The target is ribosomal protein S18 acetylase RimI from Dyadobacter: MNQVLIIRHAVLHDLPSLLHLANQLSDTVQVSEQYLQEHLSALLADDNHCILVATQEGMVVGYISGYFHQAIYASAMVAYIDEVVVDSGSRARSIGSQMMQKFEKLCQEKGCRLISLATFGAKDFYEKLGYRTKASYFKKSLP

The starting binder is a nanobody, numbered sequentially along its chain: DVQLVESGGGLVQPGGSLRLSCAASESIVGIYDMAWYRQGPGEQRELVAVITDSGELFYADSVKGRFTISRDNAKNMVYLLMSNLRPEDTAVYYCNRIKFGPWGQGTQVTVSS

A model of the two together, with the target as the first chain:
Amino acid sequence: MNQVLIIRHAVLHDLPSLLHLANQLSDTVQVSEQYLQEHLSALLADDNHCILVATQEGMVVGYISGYFHQAIYASAMVAYIDEVVVDSGSRARSIGSQMMQKFEKLCQEKGCRLISLATFGAKDFYEKLGYRTKASYFKKSLP
Amino acid sequence: DVQLVESGGGLVQPGGSLRLSCAASESIVGIYDMAWYRQGPGEQRELVAVITDSGELFYADSVKGRFTISRDNAKNMVYLLMSNLRPEDTAVYYCNRIKFGPWGQGTQVTVSS
Repeated sequence: MNQVLIIRHAVLHDLPSLLHLANQLSDTVQVSEQYLQEHLSALLADDNHCILVATQEGMVVGYISGYFHQAIYASAMVAYIDEVVVDSGSRARSIGSQMMQKFEKLCQEKGCRLISLATFGAKDFYEKLGYRTKASYFKKSLP
Repeated sequence: DVQLVESGGGLVQPGGSLRLSCAASESIVGIYDMAWYRQGPGEQRELVAVITDSGELFYADSVKGRFTISRDNAKNMVYLLMSNLRPEDTAVYYCNRIKFGPWGQGTQVTVSS
């Protein structure tokens, strides 16, 4: 309970931990290790892409990823959160909210006017953080 | 319109030391998370060291124990003290707020015998 949680930017050596956590994102999604090996370095170097990791006792126990872009409809930079994952073996109650707080701070510093995301089953978590929904999320797989 | 000017690089033998400096054109040090990055030939820019607005420190595993980031908020300066340098530390070193562009010209560090 009293162990310090540190939220930091991901580095290339986090690849095994990111793969492990990303595979917990959905019970039907298998994340490609080859994809991460080929692309993680570029993602980490991209100023418009952000991956934060939560560490506890030197172990990565969660991550959040998202991106920033200018949006005409918002007349501002906006952010989209792709993933928020807390390790299934971790019981710390505040890991998710602390990652969200750090990500939101960076968004504010960059001049973002809003942050958006889609969630299945985590509605109460995001509502407690001030998120609201008025729209459906639609997906279409491409060949 | 923040400009960052890196300096202090040079040619050094393995095991040597260098102190890099970063001057910011506006008062941003101590307000934003500041970082040193490096980029070797044909590589992506990689995060090396961070000092957060609250003063927390982080180092990439490849430099932990050898590099020290520090700052002087009053002078708008960020520093990187590099010791026990190795050939693989050869790179252009950049300073910036994390996830902000544009980037300065950087300062070249070359470690060779």

Every structure and binding effect described here is computed rather than measured.

The first step, p.Ile31Asp+p.Tyr59Leu, probably lowers the nanobody's predicted affinity. Its CDR1 residue Ile31 only grazes target Glu109, while Tyr59 in CDR2 has no stable partner. The variant cannot be placed reliably on the target. Aspartate near Glu109 might be repelled, but the two mutations are not separated, and the starting design remains the incumbent.

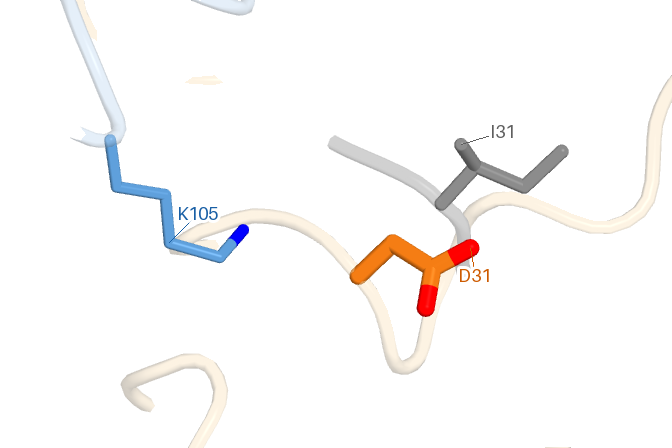
The p.Ile31Asp site with target Lys105, showing the old side chain in gray, the new in orange and the target in blue. These views use one predicted model apiece and draw its polar contacts as dashes; the description keeps to bonds found in a majority of the models.

With p.Tyr59Leu+p.Lys99Asn, the modelled hold on the target tightens greatly. In CDR3, Lys99 hydrogen-bonds to the backbone of target Leu44, Asp46 and His49. Asn99 instead bonds to target His9 and the backbone of Asp47 and His49, rests against Cys50 and Phe68, and retains the backbone bond to Lys110. A short amide, both donor and acceptor, seems well suited to this site. Leu59 merely brushes target His13, although its contribution cannot be excluded.

The pose also shifts. Binder Tyr32 gains a hydrogen bond to target Glu109, and binder Asp33 bonds to the side chain and backbone of target His9. Lost are the salt bridges from binder Asp33 and Asp53 to target Lys102 and Lys105 respectively, and the packing of binder Asp61 on target His13. This variant becomes the incumbent.

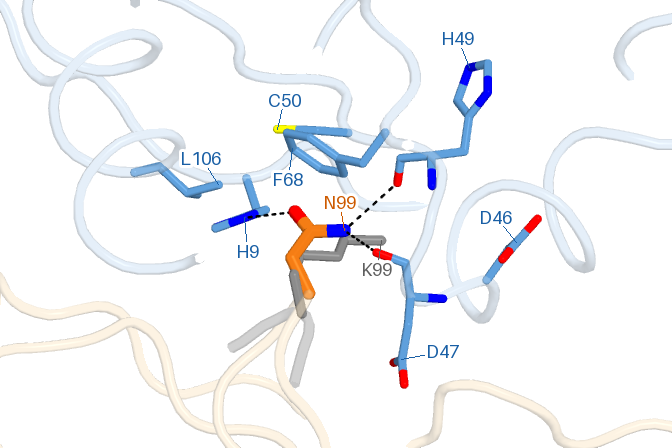
The p.Lys99Asn site with target His9, Asp47, His49, Cys50 and Phe68.

Predicted binding strength for p.Asp53Ser+p.Gly101Arg is higher than for the incumbent. Ser53 in CDR2 gives up the salt bridge that Asp53 has been making to target Lys102 in the shifted pose. In CDR3, Gly101 scarcely reaches target Asp47, whereas Arg101 lies against it and forms a salt bridge. Pairing with this acidic loop plausibly outweighs the loss, though neither mutation is tested alone. Both are carried into the new incumbent.

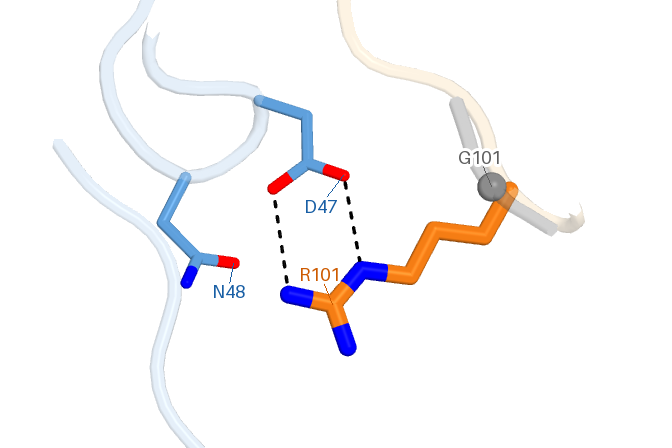
The p.Gly101Arg site with target Asp47 and Asn48.

Expected affinity after p.Ile98Thr+p.Phe100Leu is sharply reduced. In CDR3, Ile98 packs against target His9, and Phe100 lies across Leu106, Glu109 and Lys110 of a target helix. Both replacements offer less nonpolar surface, which may explain why no dependable pose emerges. The incumbent stays.

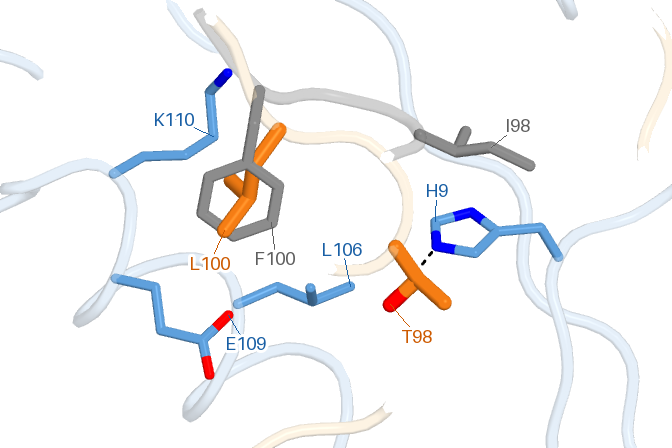
The p.Ile98Thr+p.Phe100Leu sites with target His9, Leu106, Glu109 and Lys110.

Modelling indicates that p.Ile98Arg+p.Asn99Lys severely weakens the interface, and the pair is dropped. Two long cations replace the compact residues that meet target His9, and the pose becomes uncertain. Lysine is accommodated at 99 in the starting design, but probably cannot reproduce the asparagine's bonds.

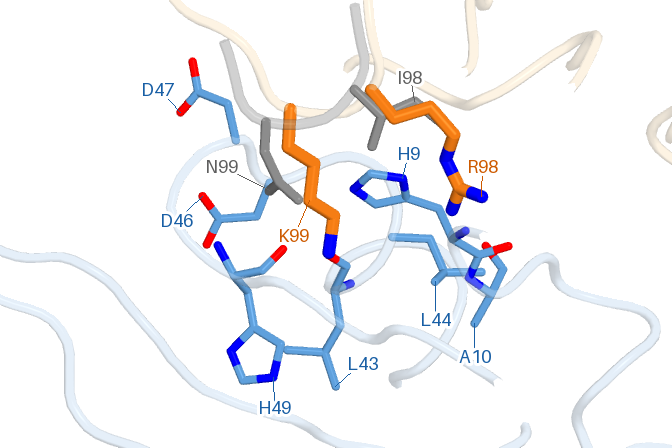
The p.Ile98Arg+p.Asn99Lys sites, laid onto the incumbent's pose, with target His9, Asp47 and His49.

Next comes p.Thr52Ile+p.Asn99Gly, for which computed affinity worsens greatly. Ile52 in CDR2 packs on target Arg8, as threonine does. Gly99 keeps only the backbone bond to target Lys110, forfeiting the contacts with His9, Asp47, His49, Cys50 and Phe68. The missing asparagine side chain is therefore the likelier cause, and neither mutation is kept.

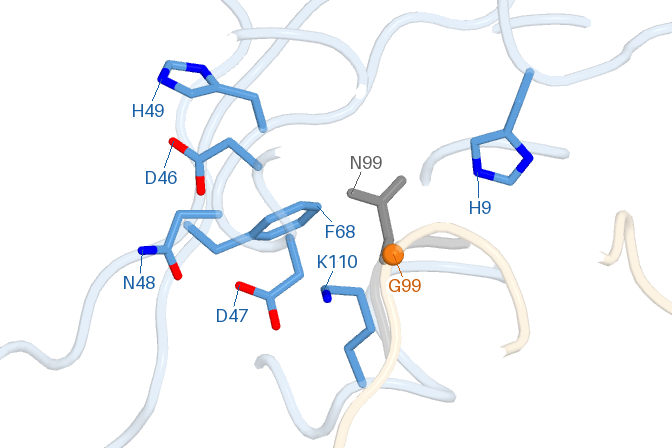
The p.Asn99Gly site with target His9, Asp47, His49, Phe68 and Lys110.

The prediction for p.Asn99Lys+p.Arg101Gly is a large loss of affinity. Restoring these two starting residues removes both the amide and the partner for target Asp47, and leaves no trustworthy pose. The retained Ser53 and Leu59 appear insufficient without them, so the incumbent stands.

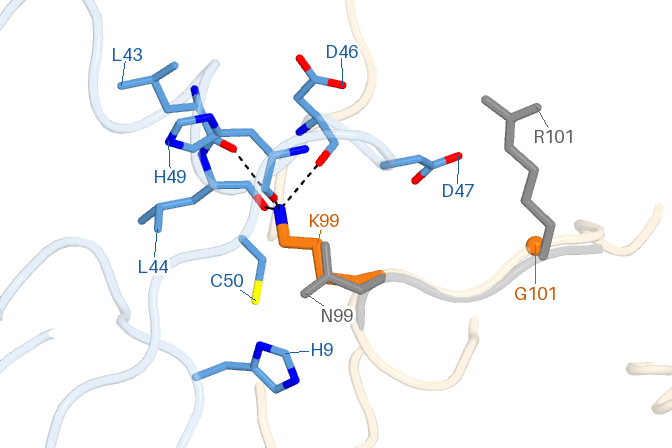
The p.Asn99Lys+p.Arg101Gly sites with target His9, Asp46, Asp47 and His49.

With p.Glu56Leu+p.Phe58Met, the predicted hold loosens markedly. In CDR2, Glu56 lightly touches target Ile6 and Arg8, while Phe58 packs against Arg8 and Val11. The discarded variant has no secure placement. Flexible methionine may be a poor substitute for a flat ring beside arginine, and losing the nearby negative charge could also matter.

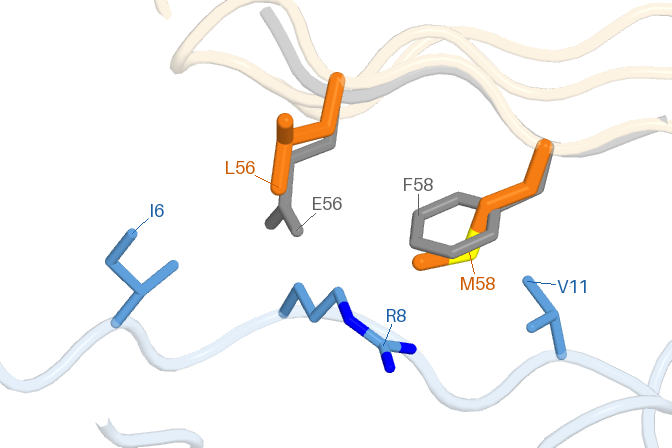
The p.Glu56Leu+p.Phe58Met sites, laid onto the incumbent's pose, with target Ile6, Arg8 and Val11.

Modelled binding strength for p.Ile98Asn+p.Phe100Asp falls far below the incumbent's. Two hydrophobic contacts give way to small polar groups, and the pose is unresolved. Aspartate would cover target Leu106 poorly and could repel Glu109, despite the neighbouring Lys110. The pair is set aside.

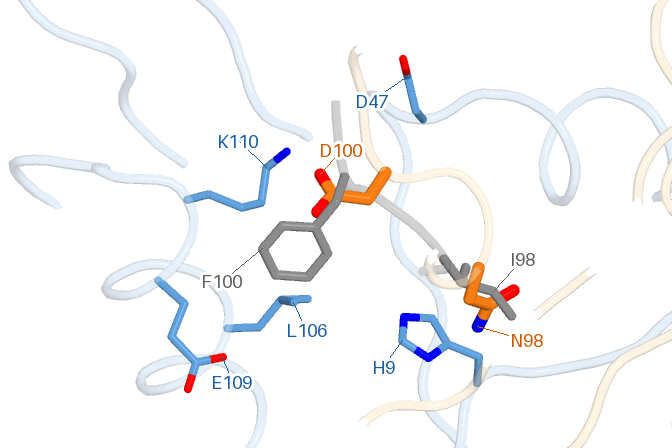
The p.Ile98Asn+p.Phe100Asp sites, laid onto the incumbent's pose, with target His9, Leu106, Glu109 and Lys110.

Predicted affinity after p.Leu59Tyr+p.Arg101Thr is much reduced, leaving the incumbent in place. Threonine cannot form the salt bridge to target Asp47, and tyrosine adds bulk near target His13. Because an earlier incumbent docks with glycine at 101, the lost bridge may not fully explain the absence of a reliable pose.

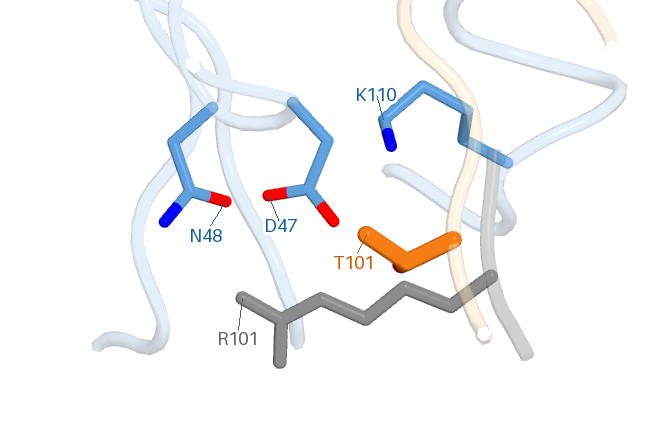
The p.Arg101Thr site, laid onto the incumbent's pose, with target Asp47, Asn48 and Lys110.

The model has p.Thr52Tyr+p.Ile98Gln weakening the interface substantially. Tyrosine may crowd target Arg8, where the small threonine fits, while glutamine makes the contact with target His9 more polar. With no credible pose these remain inferences, and the variant is not retained.

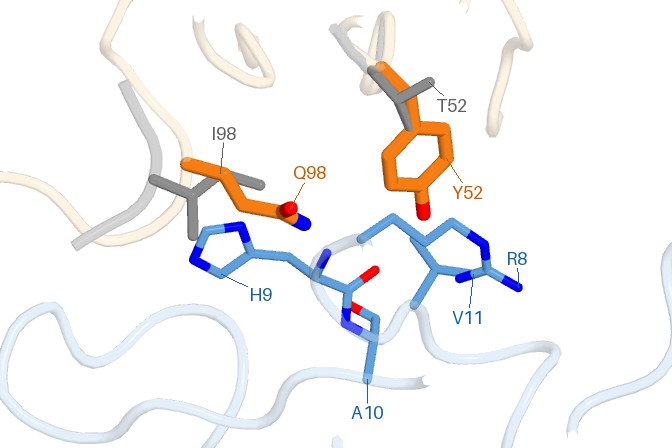
The p.Thr52Tyr+p.Ile98Gln sites, laid onto the incumbent's pose, with target Arg8, His9 and Val11.

The following step introduces p.Asp33Ala+p.Arg101Phe, and expected affinity worsens steeply. Alanine lacks the carboxylate that bonds to target His9, and phenylalanine offers no charge to target Asp47. Removing two polar anchors together could account for the uncertain placement. The incumbent is unchanged.

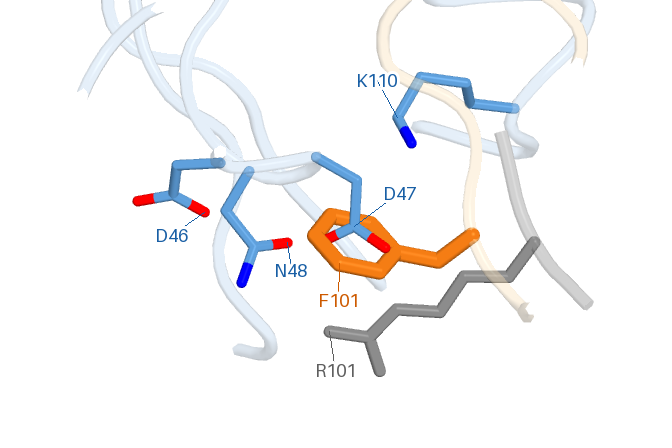
The p.Arg101Phe site, laid onto the incumbent's pose, with target Asp46, Asp47, Asn48 and Lys110.

For p.Val50Ile+p.Phe58Glu, the computed outcome is a heavy loss of affinity. Val50 in CDR2 joins Phe58 in covering target Val11. Glutamate could in principle pair with target Arg8, but it sacrifices the aromatic surface, while isoleucine needs extra room. No convincing pose results, and both are dropped.

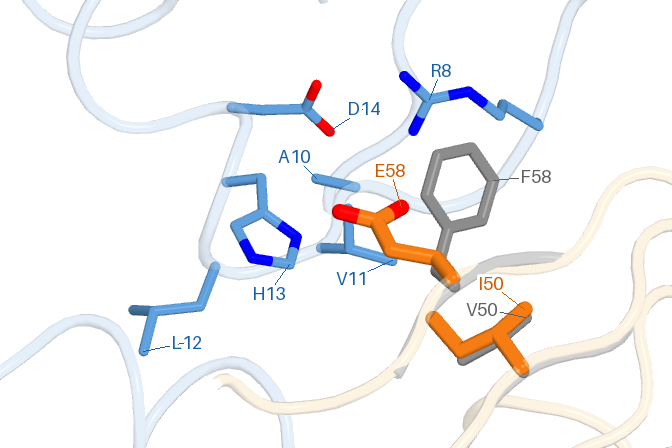
The p.Val50Ile+p.Phe58Glu sites, laid onto the incumbent's pose, with target Arg8, Val11 and His13.

With p.Asp33Glu+p.Ile98Val, the modelled hold slackens greatly, and the incumbent is kept. Both mutations are conservative, lengthening one side chain and shortening the other by a carbon, yet the pose is no longer dependable. Since both positions meet target His9, the fit there may demand precise length as well as suitable chemistry.

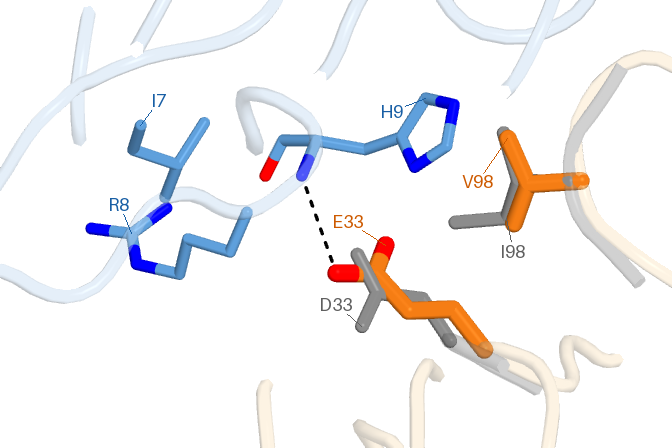
The p.Asp33Glu+p.Ile98Val sites with target Ile7, Arg8 and His9.

Expected binding strength for p.Val50Ile+p.Asn99Leu is far lower than for the incumbent. Leucine resembles asparagine in size, but its side chain cannot hydrogen-bond to target His9 or the nearby backbone, so filling the space is probably not enough. The rejected variant has no clear pose, and Ile50 beside target Val11 may share the responsibility.

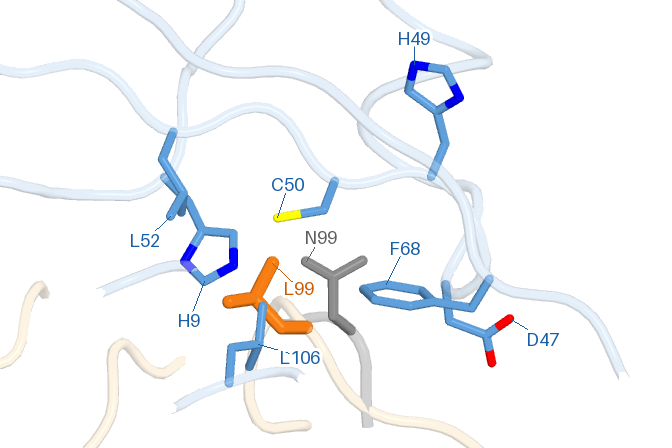
The p.Asn99Leu site, laid onto the incumbent's pose, with target His9, His49, Cys50 and Phe68.

Computed affinity after p.Asn99Glu+p.Arg101His drops sharply. Glutamate cannot donate hydrogen bonds to backbone carbonyls and brings negative charge toward target Asp47, while the largely neutral histidine is a poor replacement for arginine there. The variant cannot be positioned with confidence and is discarded.

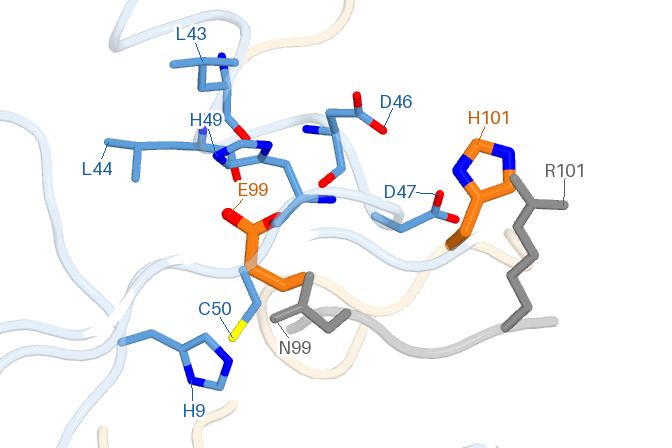
The p.Asn99Glu+p.Arg101His sites, laid onto the incumbent's pose, with target His9, Asp46, Asp47 and His49.

Modelling suggests that p.Ile98Ala+p.Asn99Arg greatly weakens the interface, so the incumbent stays. Alanine removes most of the side chain that meets target His9. Arginine can donate hydrogen bonds, but is probably too long to reproduce the asparagine's geometry. No reliable pose is available to confirm either explanation.

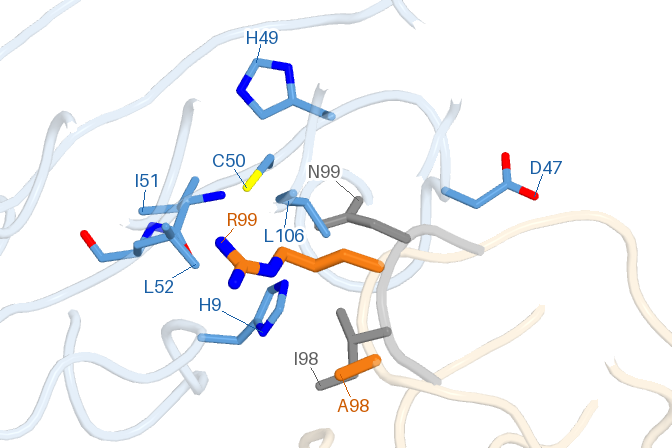
The p.Ile98Ala+p.Asn99Arg sites, laid onto the incumbent's pose, with target His9, Asp47, His49 and Cys50.

The best design overall is thus p.Asp53Ser+p.Tyr59Leu+p.Lys99Asn+p.Gly101Arg, which has a confidently modelled interface and is predicted to bind far better than the starting nanobody: DVQLVESGGGLVQPGGSLRLSCAASESIVGIYDMAWYRQGPGEQRELVAVITSSGELFLADSVKGRFTISRDNAKNMVYLLMSNLRPEDTAVYYCNRINFRPWGQGTQVTVSS

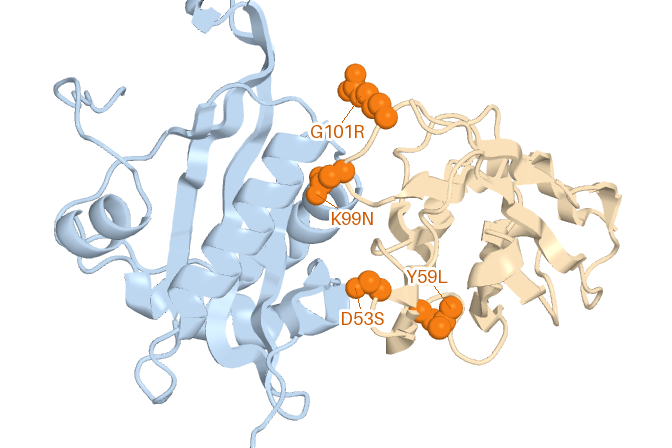
The final complex, with the target in pale blue, the binder in pale orange and the side chains that differ from the start as orange spheres.

The predictions favor a binder that surrounds target His9 with a short acid at 33, isoleucine at 98 and a compact amide at 99, the last also bonding to the backbone of target Asp47 and His49. They favor arginine at 101 against target Asp47, which framework Trp103 also contacts. Aromatic rings suit the flanks: binder Phe100 and Tyr32 on the target helix bearing Glu109, and binder Phe58 over target Arg8 and Val11, supported by the small Thr52 and Val50. Framework Tyr37 and Asp61 add contacts with target Ala45 and His13 respectively.

Because all mutations come in pairs, these preferences are inferred. The predictions argue against long, charged or nonpolar replacements for Asn99, or glycine there, and against giving up the rings at 58 and 100 or the positive charge at 101. Around target His9, even conservative changes in side-chain length appear best avoided.